# Designing a nanobody against a plant FBD domain-containing protein

The target is an FBD domain-containing protein from Brassicaceae, the mustard family, and the sequence used here may be just one domain of it.

Target sequence: MMRNFLSGIANVKDMTISSSTLEIIYDYSRCEPLPLFSNLSSLRVEFHDYSWEMLPMFLESCPNLKYLVVGSTRYLDRKRIDILSRPRCLLSSLKYVKIARPLKGEPKEMKLVSYLLENSKILKKLTLCFDGSMKKEESVTFRELLTIPRLSTSCQVVVL

Starting nanobody: DVQLQESGGGSVQAGGSLTLSCTASGLNLGGLIMGWYRQAPGKERELIATIAGNTIIRYKDSVQGRFIITRDNTGDNTKSTVTLQMNRLKPEDTAVYYCNTKNLYSGEETWGQGTRVTVSS

Folding the sequences together gives this model.
């Protein structure tokens, strides 16, 4: 039962969930409110078949999140979410994000990067991984990264 | 034209630390990627760390967490100094380290003379 599962994990400090689990949680939240995961400081999400745009909904329940890892996954166009929320943790607690999936630098991949840089007020470091078979030259990628507005002006972008 | 002045390097035992420094002089240095490559005997030159502006950083996987690159630019963008702090050095880090700059727009590169780093076991 989803309600009992969520209540059982409401006090955890660290969580790893799959994108399929996130989808189930998303569907549940349309019928029942999620608990606040107030003690959650570290979250890893493994996206396999879905776009990252369901992630902001879950982050609204994670007000004190400090560390986020977005795991390696393939990008698939599924459900489009036209309006992205701006969870409180982006303004008040989120300091470190890693996008562990290899990126090719395509515009739809870079939307997640732009969202995080533009909406995260106290972000200290964003770590990115690029596919070794990258279609764009490194200098083009670095120019694109330099042009993205940053809400946290001192945020470092580390490229692996 | 970009002019480079390298300093630092030397010999250290495994587990030790060294700092490399490279100062670029010229005009409009804000458009440069700066950093270090290294070359061990019999091997190809490889990227170690690069930095664009002072906030966009790339590391070779094997040095991530051990090496820290930082960059300070003068306000008029006529000098840029990059520093490579190398911690927990291993014998396999032994190489000649070359400062490199690449213009983000023209692609023009400038290479330093190289700084020897030796890590003994």
């Amino acid at each position: 039962m989803m309600r009992n599962f969520l209540s059982g994990i409401a006090n955890v400090k660290d969580m790893t969930i799959s994108s399929s689990t996130l989808e189930i949680i998303y569907d549940y939240s349309r019928c029942e409110p999620l608990p606040l995961f107030s003690n959650l400081s570290s979250l890893r999400v493994e996206f396999h078949d879905y776009s990252w745009e369901m992630l902001p909904m879950f982050l609204e329940s994670c007000p004190n999140l400090k560390y986020l890892v977005v795991g390696s996954t393939r990008y698939l166009d599924r459900k489009r979410i036209d309006i992205l929320s701006r969870p409180r943790c982006l303004l008040s607690s989120l300091k470190y994000v890693k996008i562990a999936r290899p990126l090719k630098g395509e515009p739809k991949e870079m939307k997640l990067v732009s969202y995080l840089l533009e909406n995260s007020k106290i972000l200290k470091k964003l770590t990115l991984c690029f596919d070794g078979s990258m279609k764009k030259e490194e200098s083009v990628t670095f120019r694109e990264l330099l042009t993205i507005p940053r809400l946290s002006t001192s945020c470092q972008v580390v490229v692996l | 034209d970009v002019q480079l002045q390298e300093s630092g390097g030397g010999s250290v035992q495994a587990g030790g630390s060294l700092t490399l420094s490279c100062t670029a002089s010229g005009l409009n240095l804000g458009g440069l990627i700066m950093g270090w490559y290294r070359q061990a005997p019999g091997k190809e030159r490889e990227l170690i760390a690069t930095i664009a502006g002072n906030t966009i950083i790339r590391y070779k996987d094997s040095v991530q967490g051990r090496f820290i690159i930082t960059r300070d630019n003068t306000g008029d963008n006529t000098k840029s100094t990059v520093t490579l702090q190398m911690n927990r050095l291993k014998p396999e880090d032994t190489a000649v380290y070359y400062c490199n700059t690449k213009n983000l727009y023209s692609g023009e590169e400038t290479w330093g003379q190289g700084t020897r780093v030796t890590v003994s076991s």

Numbering is sequential along each chain, with no antibody scheme applied, and every residue numbered 135 or higher belongs to the target. The site combines a helical face, which includes Glu138, Ser139, Phe142, Arg143, Leu145 and Leu146, with a loop carrying Arg150 and a strand from Gln156 to Leu160.

In the starting nanobody, Thr55 and Ile57 of the CDR2 loop pair with that strand through backbone hydrogen bonds. Ile33 of CDR1, Ile56 and Arg58 of CDR2, and Leu104 and Tyr105 of CDR3 meet the helical face.

All structures and binding outcomes here are predicted, not measured. Each step is compared with the working design, the best sequence up to that point.

## 1. R58Y and Y105W

With R58Y and Y105W together, predicted affinity decreases, so the starting sequence remains the working design. Arg58 forms a salt bridge with target Glu138. Tyr58 keeps the contact with Val159 and reaches Lys135, Phe142 and Leu160, but has no charge to offer the glutamate. Trp105 rests on Arg143, as Tyr105 does. The missing salt bridge is a plausible cause, although the two replacements cannot be separated.

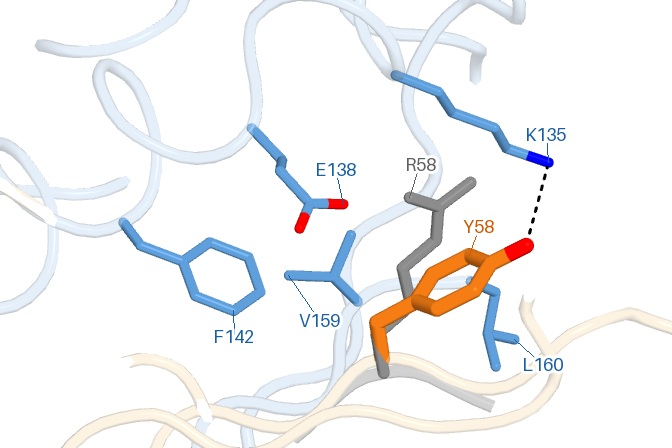
R58Y near target Lys135, Glu138, Phe142, Val159 and Leu160, with the old side chain gray, the new one orange and target residues blue. Only one of the repeated predictions is pictured each time, with dashes for its possible hydrogen bonds; a bond that most other predictions lack is treated as absent in the text.

## 2. L104E and Y105F

The CDR3 replacements L104E and Y105F send computed binding sharply down. Leu104 lies against target Ser139 and Arg143, with a backbone hydrogen bond to the latter, and Tyr105 also touches Arg143. The variant cannot be placed reliably on the target. A glutamate beside an arginine may look attractive, but it sacrifices nonpolar surface and is costly to shield from water. The lost tyrosine hydroxyl could also matter.

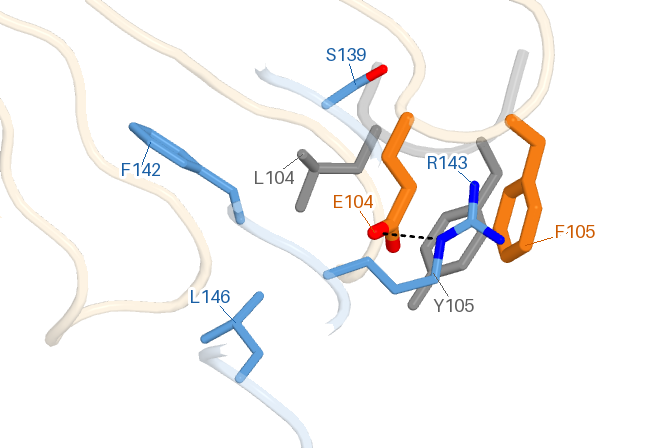
L104E and Y105F beside target Ser139, Phe142, Arg143 and Leu146.

## 3. R58Y and Y59H

Pairing R58Y with Y59H makes the nanobody far less likely to bind, by the model. Arg58's charge pairing with target Glu138 is again removed, and Tyr59, which only grazes Val159, becomes a smaller, more polar ring. No trustworthy complex emerges. The outcome is poorer than in step 1, which casts suspicion on His59, though the two variants also differ at position 105.

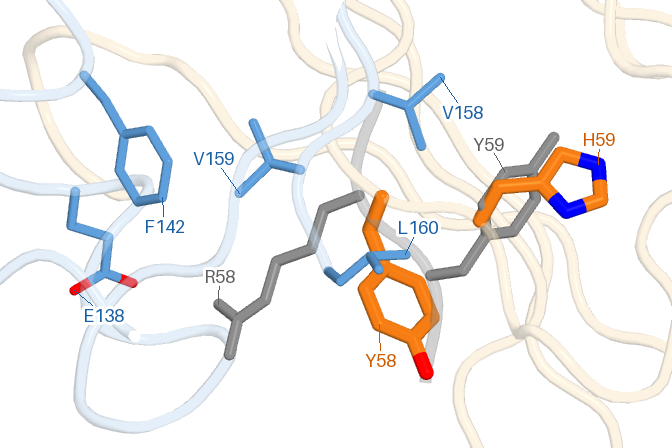
R58Y and Y59H with target Glu138, Phe142 and Val158 to Leu160.

## 4. I33P and Y59V

Predicted affinity falls steeply with I33P and Y59V. Ile33 sits on target Phe142 and Tyr59 lies at the strand, but the variant's position is too uncertain to assign contacts. Proline restricts the backbone and removes an amide hydrogen, while valine is much smaller than tyrosine. Either might disturb the shape of the binding surface.

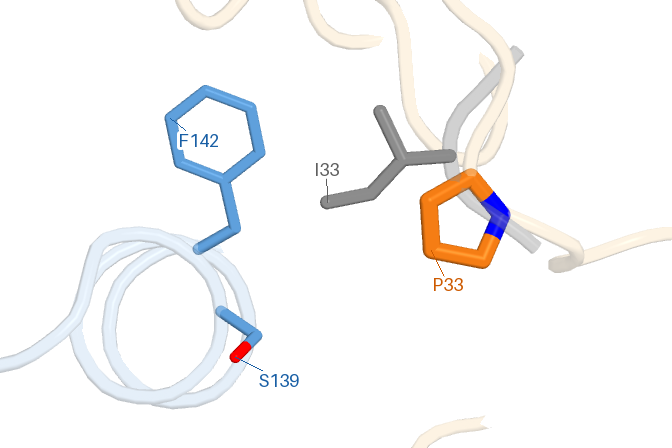
I33P laid onto the earlier design's pose, near target Ser139 and Phe142.

## 5. S106T

S106T leaves computed binding about the same and is not adopted. Neither serine nor threonine at this CDR3 position keeps a steady contact with the target, so the added methyl group probably has little to act on.

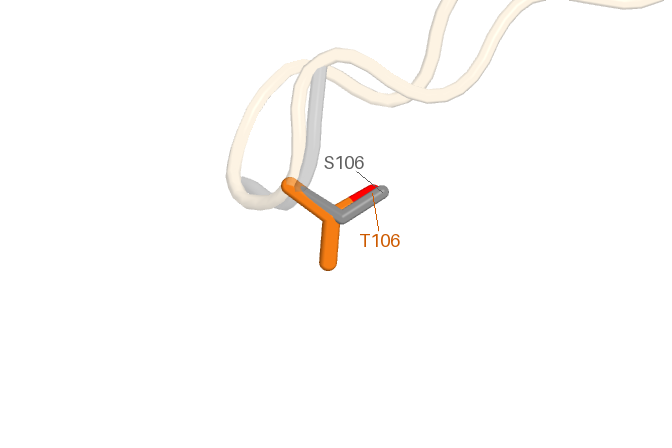
S106T, with no target residue close enough to be drawn.

## 6. I33F and T55D

When I33F is combined with T55D, predicted affinity decreases greatly. Ile33 meets target Phe142, while Thr55 hydrogen-bonds to Arg150, touches Cys155 and pairs with the Val157 backbone. The replacements could in principle offer ring stacking and a salt bridge, yet the model finds no convincing arrangement. Phenylalanine may be too bulky, or aspartate, a poor strand former, may weaken the backbone pairing.

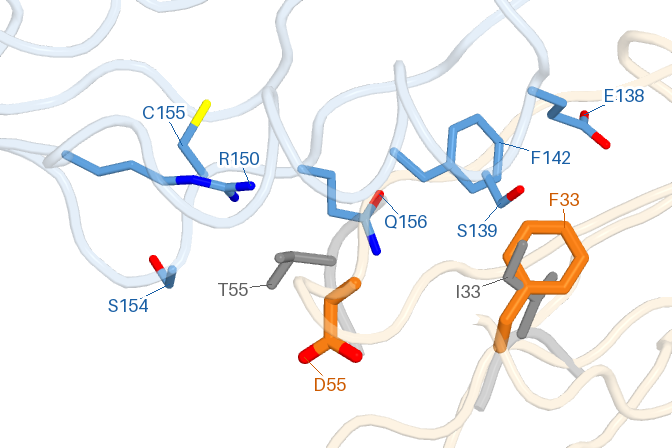
I33F and T55D laid onto the earlier design's pose, among target residues including Phe142, Arg150 and Cys155.

## 7. N103H

With N103H, predicted affinity rises, and this variant becomes the working design. Asn103 has no steady partner on the target, and His103 only brushes Ser139. The other gains appear in CDR2, where Ile56 now contacts target Val157, Ile57 contacts Gln156 and Arg58 contacts Phe142. Histidine may therefore act indirectly, by adjusting how the loops sit, since its own contact seems too light to explain the result.

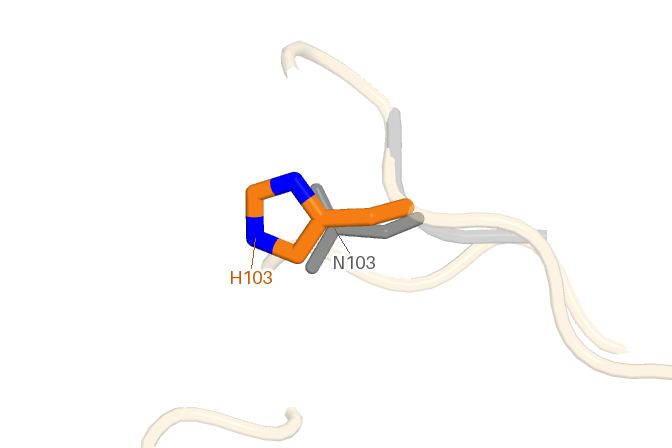
N103H, with no target residue near enough to appear.

## 8. I33E and I57V

Computed binding goes down with I33E and I57V. In the working design, Ile33 covers target Glu138, Ser139 and Phe142, whereas Glu33 reaches only Phe142. Val57 preserves the strand pairing and adds a contact with Val158. Elsewhere, binder Thr50 loses its hydrogen bond to Glu138, and Ala52 and Arg58 come away from Phe142. The losses cluster on the helical face, suggesting that a negative charge near Glu138 is unwelcome, though neither replacement is tested alone.

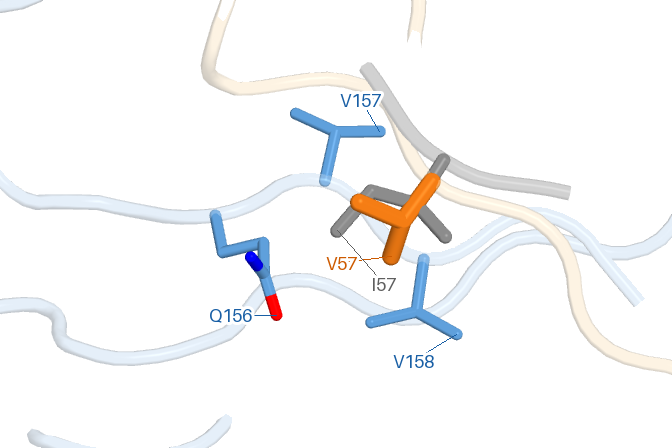
I57V against target Gln156, Val157 and Val158.

## 9. R58T

R58T on its own produces a large fall in predicted affinity. Arg58 pairs its charge with target Glu138 and also lies against Phe142 and Val159. Short, neutral threonine is unlikely to do either job, which may be why the variant has no dependable placement.

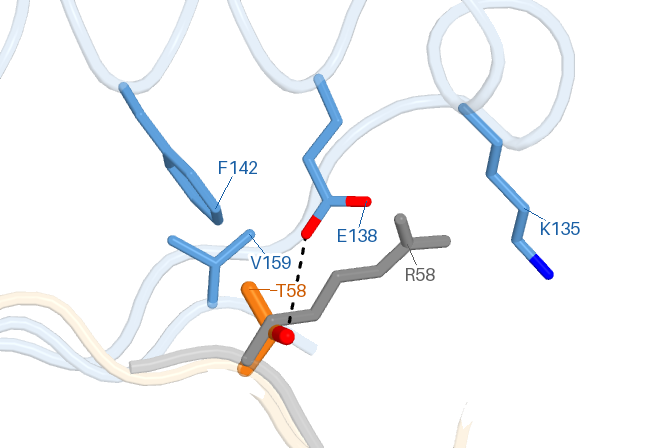
R58T with target Lys135, Glu138, Phe142 and Val159.

## 10. Y59F

After Y59F, the model rates the nanobody much less likely to bind. Tyr59 in the working design rests on target Val158 and shares a backbone hydrogen bond with Val159. Phe59 keeps that bond but loses the Val158 contact. Binder Ile33 also parts from Ser139, and Thr50 loses its hydrogen bond to Glu138. Only a hydroxyl is removed, so that group may help position the interface, but the contacts do not show how.

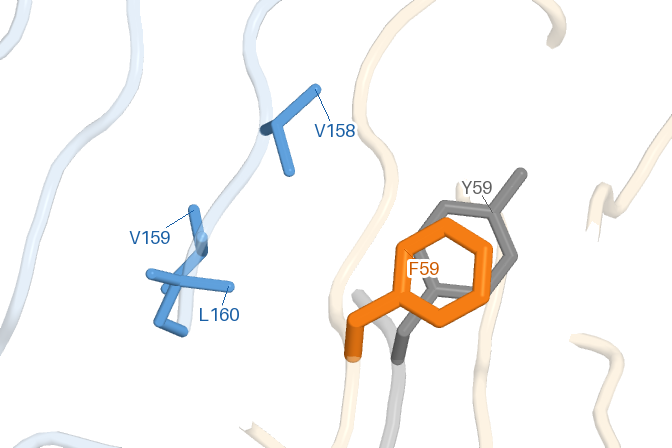
Y59F beside target Val158, Val159 and Leu160.

## 11. R58A

Computed binding goes far down with R58A. A methyl group cannot replace arginine's salt bridge to target Glu138 or its reach across Phe142 and Val159, and no reliable complex is predicted. Alanine and threonine fare alike, which points to the loss of arginine more than to a flaw peculiar to either substitute.

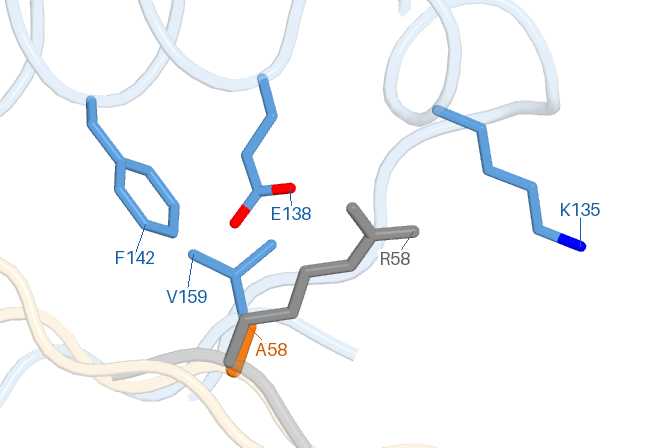
R58A facing target Lys135, Glu138, Phe142 and Val159.

## 12. Y59F and H103Y

Y59F returns alongside H103Y, and predicted affinity decreases sharply. Tyr59 engages target Val158 and Val159, and His103 lightly touches Ser139, but the variant's contacts cannot be read with confidence. Y59F alone is already very costly, so this step shows only that Tyr103 does not rescue it.

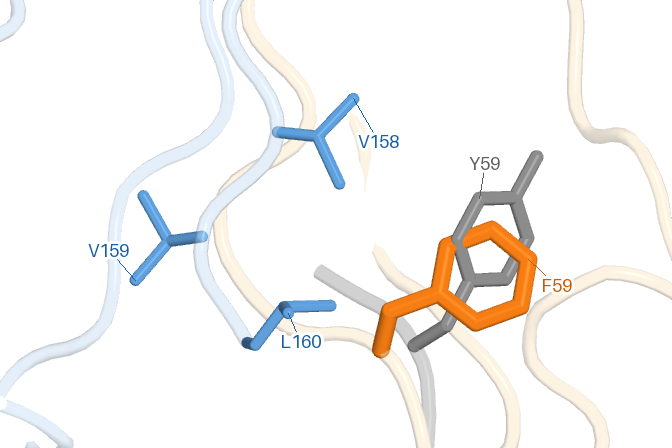
Y59F in this double variant, with target Val158, Val159 and Leu160.

## 13. A52L and E108A

With A52L and E108A, predicted affinity increases, and both join His103 in the working design. Leu52 contacts target Phe142, as Ala52 does, but has more nonpolar surface to set against the ring. Binder Thr50 gains packing against Glu138, while Ile56 loses its contact with Val157. Position 108 has no steady target contact before or after. Better filling around Phe142 is a reasonable explanation, although removing the charge at 108 could contribute.

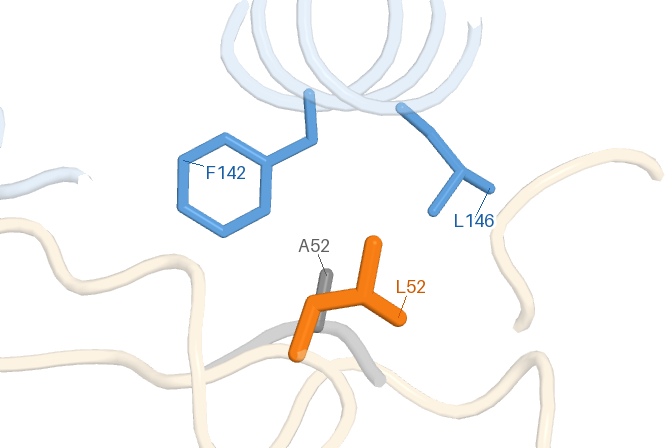
A52L next to target Phe142 and Leu146.

## 14. I33P and T50S

Together, I33P and T50S make binding far less likely, by the model. Ile33 spans target Glu138, Ser139 and Phe142, and Thr50 both touches and hydrogen-bonds to Glu138. The variant finds no well-defined position. Serine keeps the hydroxyl but drops a methyl group, and proline may distort CDR1. As in step 4, proline comes with a second replacement, so its share is unknown.

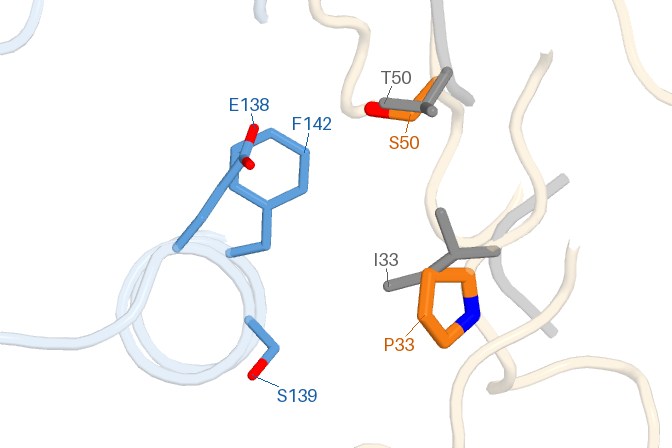
I33P and T50S with target Glu138, Ser139 and Phe142.

## 15. T55V and L104Y

Predicted affinity falls with T55V and L104Y. Val55 keeps the backbone pairing with target Val157 and touches Leu146 and Arg150, but loses threonine's hydrogen bond to Arg150. Tyr104 still meets Ser139 and Arg143, yet lacks leucine's Phe142 contact and backbone hydrogen bond to Arg143. Binder Ile56 regains Val157, while Thr50 loses its packing against Glu138. The new contacts apparently do not repay the losses, and either replacement could be responsible.

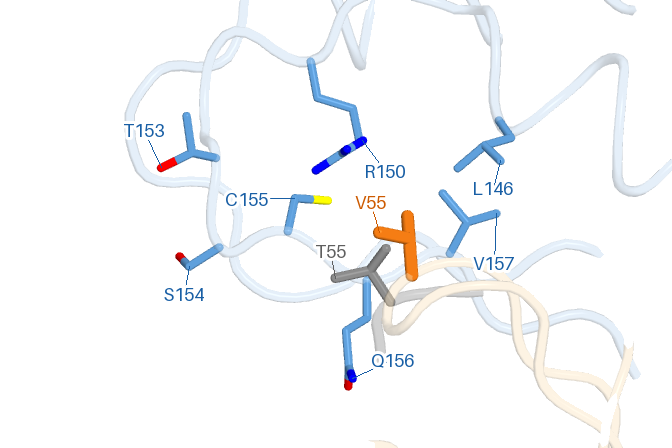
T55V among target residues including Leu146, Arg150 and Val157.

## 16. T50N and I57F

Under T50N and I57F, computed binding goes down steeply. Thr50 hydrogen-bonds to target Glu138, while Ile57 lies against Gln156 and Val158 and pairs with the backbone of Val157 and Val159. The model cannot settle on a complex for the variant. Both original side chains are beta-branched, a shape that favors strands, so the replacements may loosen the local backbone or simply fit poorly.

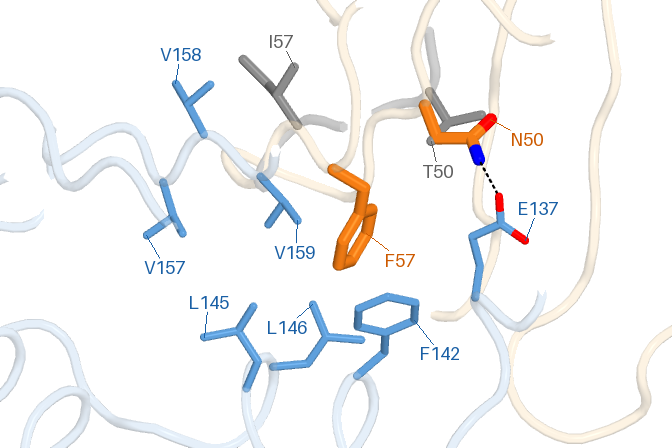
T50N and I57F with target residues including Phe142, Leu145 and Val157 to Val159.

## 17. I33T

The single replacement I33T brings a large decrease in predicted affinity. Thr33 still touches target Phe142 but loses Ile33's contacts with Glu138 and Ser139. Because threonine retains the beta branch, isoleucine's greater length and nonpolar character are probably what matter here.

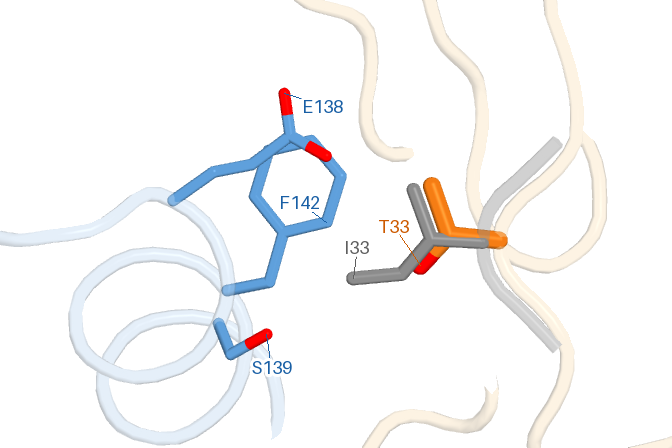
I33T near target Glu138, Ser139 and Phe142.

## The resulting design

The best design is the one from step 13, carrying A52L, N103H and E108A. Its predicted affinity is far higher than that of the starting nanobody, and its interface is modelled with moderate confidence.

Final sequence: DVQLQESGGGSVQAGGSLTLSCTASGLNLGGLIMGWYRQAPGKERELIATILGNTIIRYKDSVQGRFIITRDNTGDNTKSTVTLQMNRLKPEDTAVYYCNTKHLYSGAETWGQGTRVTVSS

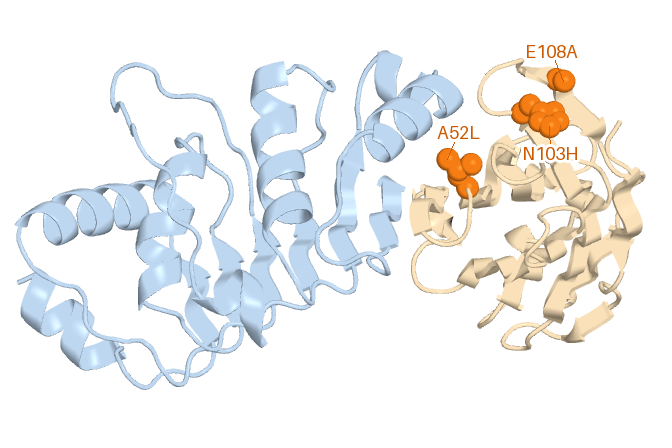
The whole final complex, with the target pale blue, the binder pale orange and side chains that differ from the start as orange spheres.

## What this target wants from a binder

The predictions favor a CDR2 that pairs with the target strand, using the backbones of Thr55, Ile57 and Tyr59 to bond to Val157 and Val159. Around target Phe142 they favor aliphatic side chains: Ile33, Leu52, Ile56 and Leu104. Polar partners border this patch, with the long, positive Arg58 and the small, hydroxyl-bearing Thr50 meeting Glu138, and Thr55 meeting Arg150.

Single replacements give the clearest support to isoleucine at 33, arginine at 58, tyrosine with its hydroxyl at 59, and histidine over asparagine at 103. The preferences at 50, 52, 55, 57 and 104 rest on paired replacements, and Ile56 is never varied.

The predictions argue against shortening and neutralizing Arg58, making position 33 smaller and polar, or removing the Tyr59 hydroxyl. More tentatively, they disfavor proline at 33 and acidic side chains at 33, 55 or 104, even where a target arginine lies nearby.